Changing a minibinder against a glutaredoxin family protein

The target is a glutaredoxin family protein from Ornithinibacillus, or possibly one domain of it: MGQIEEDSFMDLQITVYISDNCKYCQRVLDMLNESNVRYEVKNVTQEKNFMKELQGQGIFGTPATYIHRNDHFILGLQTEKLKKVLNIK

The starting binder has 74 residues: NNVDEPEDMPEEERLDMYREEIDEMIKMIKEMKLKKKDKKLLIYLLKKIKKMKDGKKARRALIIFYILLQKIEQ

Co-folded model of the target and the binder:
Amino acid sequence: MGQIEEDSFMDLQITVYISDNCKYCQRVLDMLNESNVRYEVKNVTQEKNFMKELQGQGIFGTPATYIHRNDHFILGLQTEKLKKVLNIK
Amino acid sequence: NNVDEPEDMPEEERLDMYREEIDEMIKMIKEMKLKKKDKKLLIYLLKKIKKMKDGKKARRALIIFYILLQKIEQ
């Protein structure tokens, strides 16, 4: 337990699942980049195991944004939900 | 476990996401080492699901499809 208590809402752990031919993926990534939120990307077209990770959770399609802190997926381009998690007005 | 509720995303956007994934799954199945009869069944099922216009029913069908594919791969 060595972490200092700070306002760290901008330090979310986020994984974004994308695909090569993905209608909304870049728009989700743009929102994250504008918010200075650290995230990792898993491309389901390039690695089929990532597709299986989603499908095992009942998720079909991209983008899918996983919020590690909440153990929660936001599907597609859900602007209001993404803004709320990213603390954007 | 904690996935967005479907009603927050427009149904046509959900269906578009499913259809895009279905196209990728068909490509994947064509490359898999499976019996010819199994490939034909799986692709037939995916094409049927792709035509669905009810997002909730389409998702349920995809879940069942995923379970079937896992059993065939065993």

The site centres on a target loop carrying F60, G61 and T62. Binder helices 1 and 3 surround target F60 with Y18, E21, L62, I63 and Y66. The binder's N-terminal loop pairs with the target strand at F73, and its D4 and D8 form salt bridges with target K81.

Every structure and outcome here is computed, and none is confirmed by experiment. Each round makes one change to the incumbent, the best binder so far. Residues belong to the binder unless marked as the target's.

If E21R is built into the starting binder, the target is predicted to find it a far looser partner. E21, in helix 1, lies against target M51, F60 and G61 and hydrogen-bonds to target Q55. With arginine, no reliable complex emerges. Its length or positive charge may not suit this snug position.

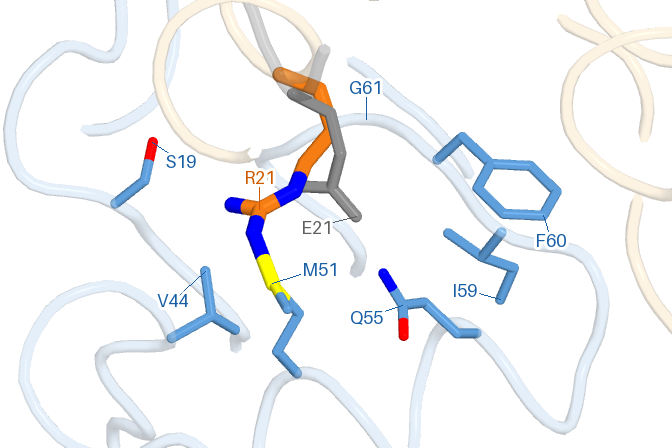
E21R near target M51, Q55, F60 and G61, with the old side chain gray, the new one orange and target residues blue. Dashes in these pictures mark polar contacts in a single prediction; the discussion ignores those that don't recur across predictions.

With M25E, predicted affinity falls steeply. M25, a turn further along, only grazes target M51 and Q55, and glutamate grazes Q55 alone. R59 gains contact with target F60, but Y66 leaves target G56 and D4 loses its hydrogen bond to target Q78. The position may need a nonpolar side chain.

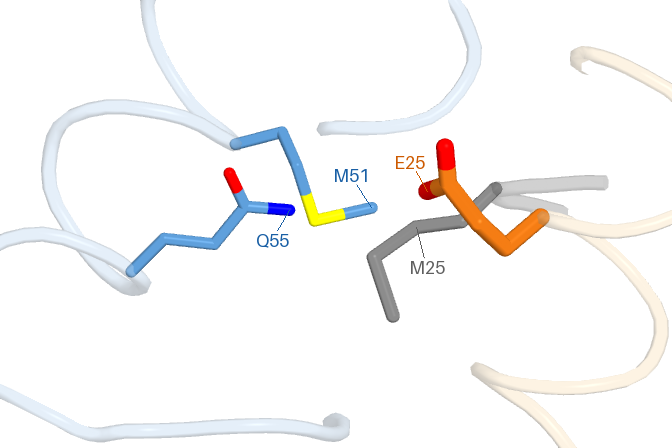
M25E beside target M51 and Q55.

For D8Y, the computed consequence for complex formation is a large loss. The salt bridge to target K81 disappears, and tyrosine finds no lasting partner. M17 also slips from target T62 and G76. The acid plausibly helps tether the N-terminal loop.

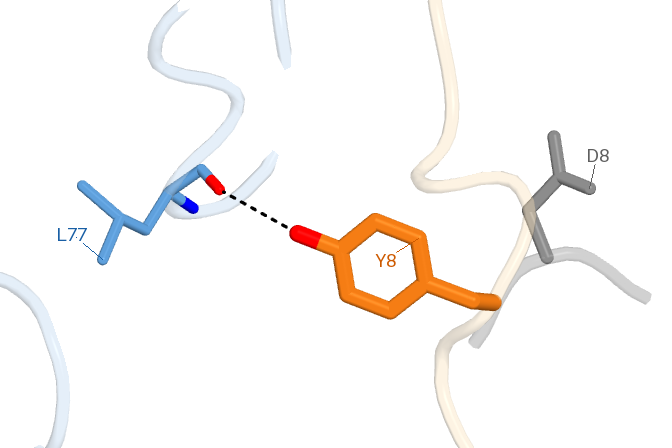
D8Y with target L77, the old binder overlaid on the new pose.

If Y18F is introduced, the target is expected to hold the binder far more loosely. Y18 rests against target F60, whereas the variant cannot be placed with confidence. Only a hydroxyl is removed, and the contacts do not explain why it matters.

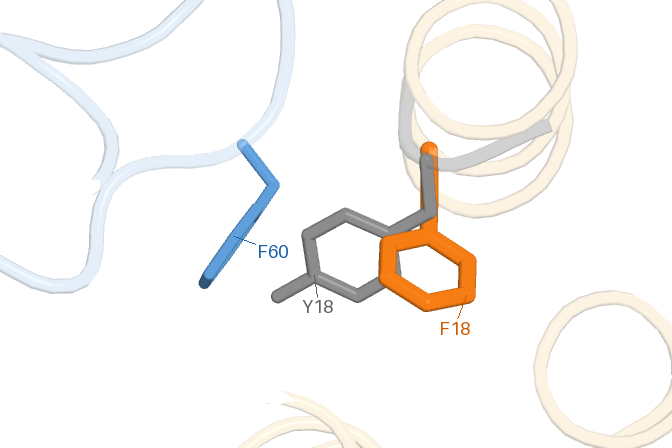
Y18F beside target F60, the variant overlaid on the earlier pose.

With M25N, modelled affinity drops sharply. Asparagine gives up methionine's light touch on target M51 and Q55, and the binder shifts, parting D8 from target K81 and M9 from target L75. A neutral polar residue also fares badly here, so charge alone is unlikely to explain M25E.

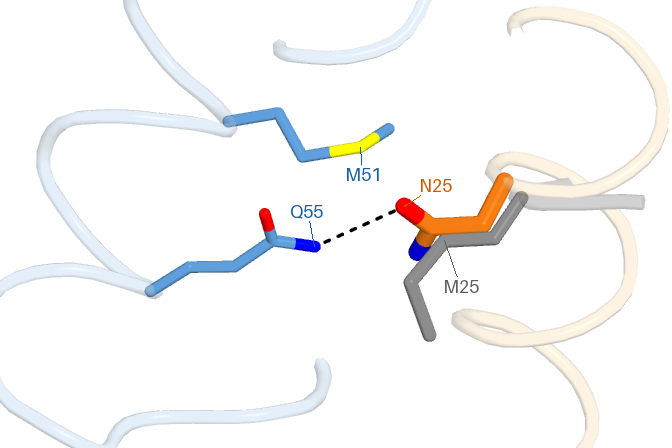
M25N beside target M51 and Q55.

N1F brings a large predicted loss in binding. Neither residue holds steadily to the target from the tip of the chain. P6 gains contact with target L75, while D4 loses its polar links to target Q78 and K81. The ring may rearrange the loop indirectly.

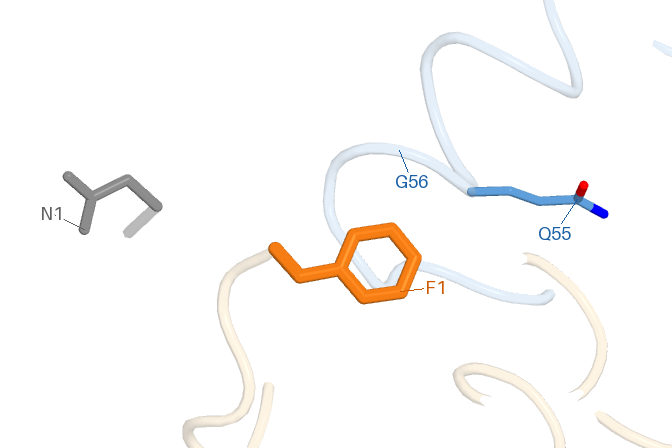
N1F with target Q55 and G56, the old binder overlaid on the new pose.

If the binder carries M25Y, it is predicted to be a much looser partner. The faint contacts with target M51 and Q55 give way to an uncertain placement of the whole binder. Taken together, the substitutions here suggest a need for something both nonpolar and flexible.

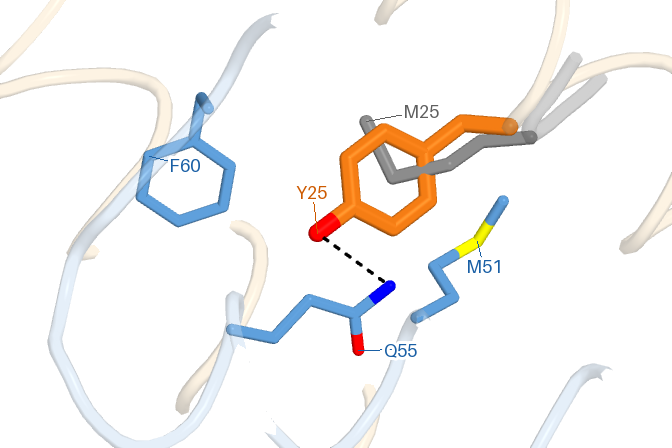
M25Y near target M51, Q55 and F60.

With M9H, computed affinity falls a long way. M9, in the N-terminal loop, lies against target L75 and Q78. Histidine keeps only the latter contact, and D4 loses its bonds to target Q78 and K81. A polar ring is probably a poorer match for leucine than methionine is.

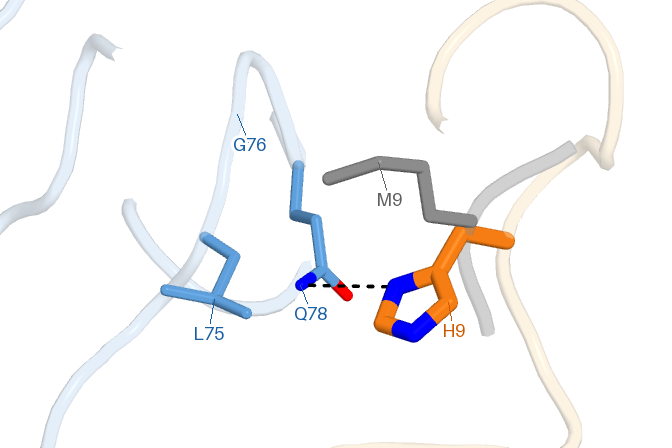
M9H near target L75, G76 and Q78.

The modelled consequence of D8F is a large loss of binding. Phenylalanine cannot replace the salt bridge to target K81, and no dependable binding arrangement appears. This agrees with D8Y, although neither separates the missing charge from the added bulk.

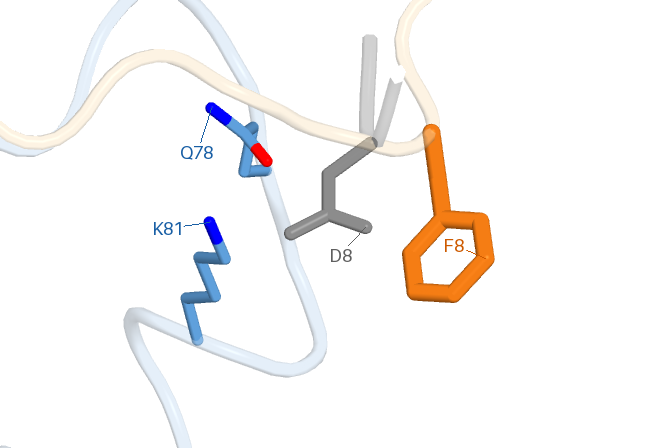
D8F with target Q78 and K81, the variant overlaid on the earlier pose.

If D4F is made, the target is expected to find the binder a looser partner. D4 hydrogen-bonds to target H72 and Q78, pairs backbones with target F73 and bridges to target K81. Phenylalanine merely brushes the strand, and N2 also loses its backbone bond to target F73. The bulky ring may pry the loop away.

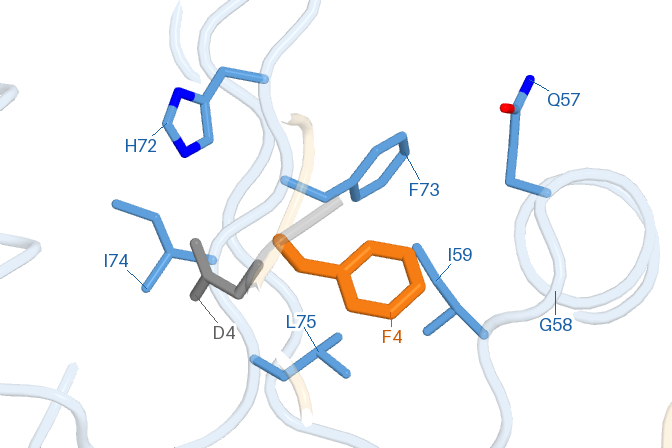
D4F near target H72, F73, I74 and L75.

With E24I, predicted affinity rises. E24, in helix 1, hardly reaches target T45 and M51, but isoleucine settles against that methionine. A hydrocarbon side chain likely suits this greasy surface better than a carboxylate does. E24I is kept, making a new incumbent.

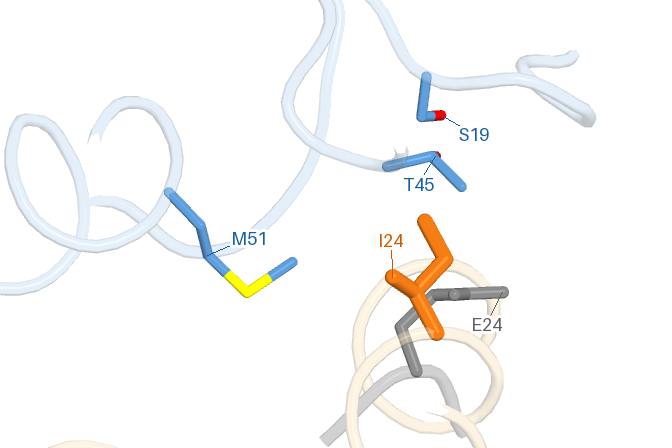
E24I near target S19, T45 and M51.

D4L makes essentially no difference to computed binding against this new incumbent. Leucine leans on target H72 but gives up aspartate's hydrogen bonds and its salt bridge to target K81. Those bonds therefore seem replaceable, at least alongside I24, which points to shape as the trouble with D4F. The incumbent keeps D4.

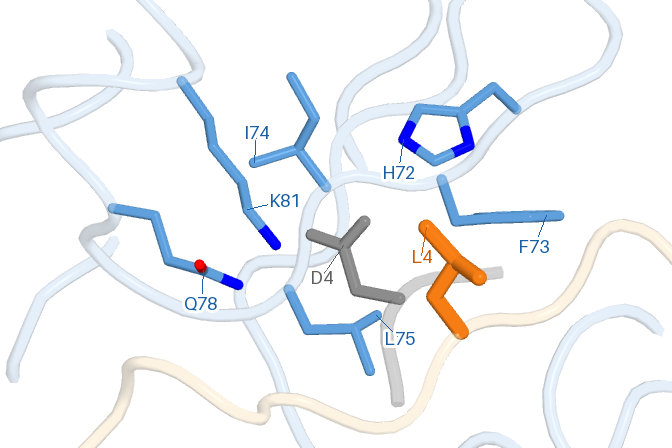
D4L near target H72, F73, Q78 and K81.

If M32W is added, the predicted partnership becomes far looser. M32, in the loop after helix 1, skims target K48, and tryptophan makes fuller contact with it. However, E21 loses its hold on target M51 and the backbone of target G61, and D4 loses its salt bridge. The large ring may gain contact at the edge by unseating the centre.

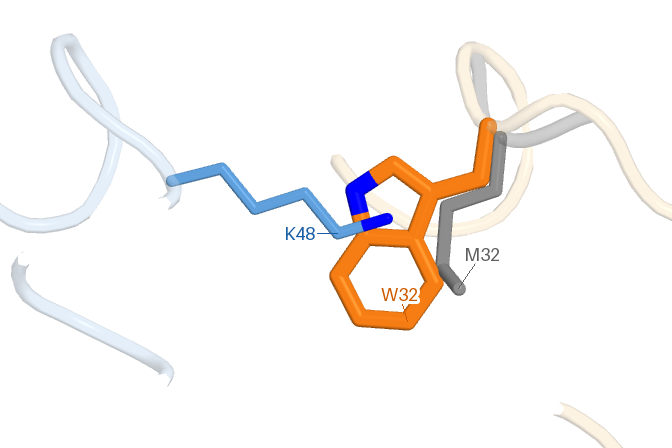
M32W beside target K48, the old binder overlaid on the new pose.

With E5N, modelled affinity goes up. Neither side chain has a stable partner on the target, though neighbouring D4 now touches target L75. The contacts explain little, and an effect on the loop's shape or charge is only a possibility. E5N joins E24I in the incumbent.

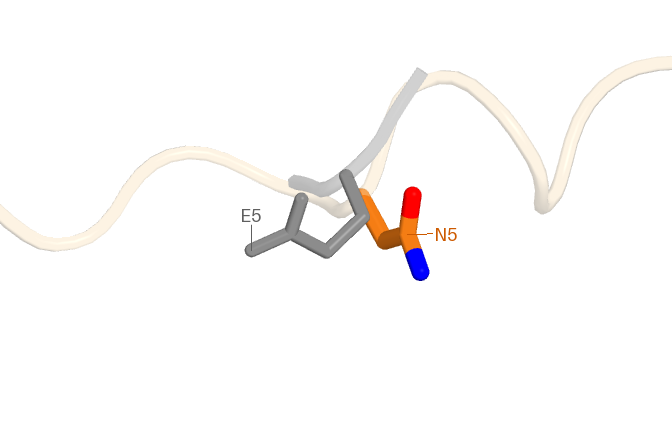
E5N, with no target residue close enough to draw.

For E13M, the predicted consequence is a gain in binding. In the incumbent, E13 of helix 1 only grazes target Y24. Methionine nestles against target Y24, G76 and L77, while D16 gains contact with target Y24 and E20 with target C22. D4 loses its links to target L75 and Q78, but covering this largely nonpolar patch appears to outweigh that. E13M is carried forward too.

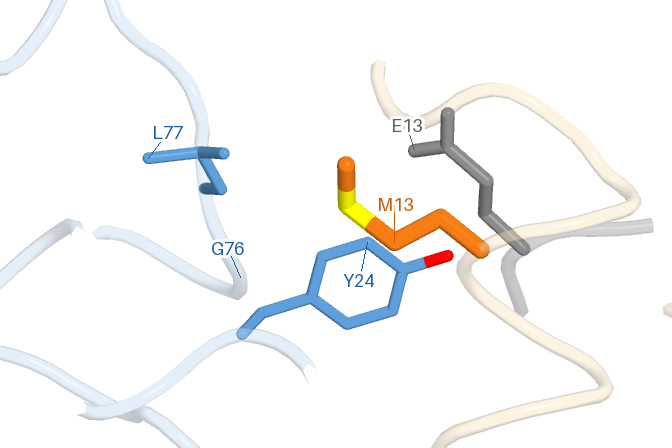
E13M near target Y24, G76 and L77.

If E21Q is introduced, the target is expected to find the binder an essentially unchanged partner. Glutamine still lies against target M51, F60 and G61 and hydrogen-bonds to target Q55, though the bond to the backbone of target G61 goes. Set beside E21R, this suggests that size and hydrogen bonding matter more than negative charge. E21 stays.

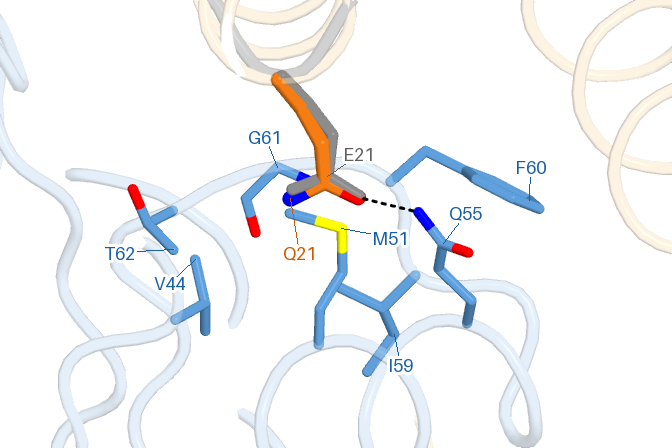
E21Q near target M51, Q55, F60 and G61.

With M17I, predicted affinity stays about where it was. Both side chains reach target G61 and T62 from helix 1. Isoleucine trades target G76 for target Y24, and E20 leaves target C22. Either nonpolar shape seems to serve, and the incumbent keeps M17.

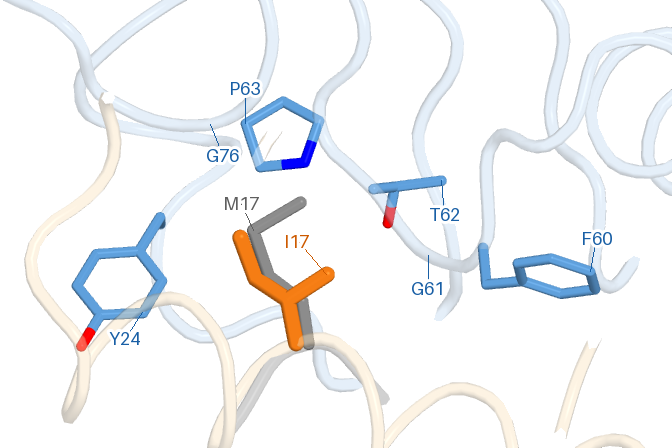
M17I near target Y24, G61, T62 and G76.

The best design combines E5N, E13M and E24I and is predicted to bind far better than the start, with a confidently modelled interface: NNVDNPEDMPEEMRLDMYREEIDIMIKMIKEMKLKKKDKKLLIYLLKKIKKMKDGKKARRALIIFYILLQKIEQ

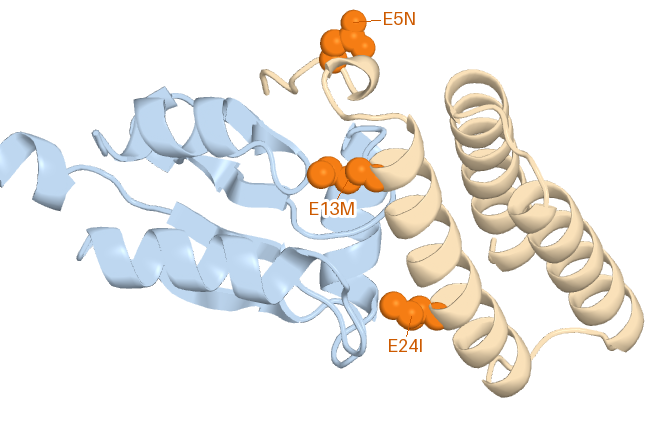
The final complex, with the target pale blue, the binder pale orange and the side chains changed by E5N, E13M and E24I as orange spheres.

The predictions favor a binder that lines helix 1 with moderately sized nonpolar side chains: M13 against target Y24, G76 and L77, methionine or isoleucine at 17 over target G61 and T62, and I24 and M25 against target M51. Within that face, they favor tyrosine at 18 beside target F60, and glutamate or glutamine at 21 to hydrogen-bond with target Q55. L62, I63 and Y66 complete the enclosure of target F60, although no round tests them.

In the N-terminal loop, the favored design pairs its backbone with target F73, sets D8 against target K81 and M9 against target L75, and carries asparagine at 5. Position 4 accepts aspartate or leucine. The predictions argue against arginine at 21, histidine at 9, phenylalanine at 18 and polar residues at 25, and against the aromatic rings tried at 1, 4, 8, 25 and 32, even where a ring adds a local contact.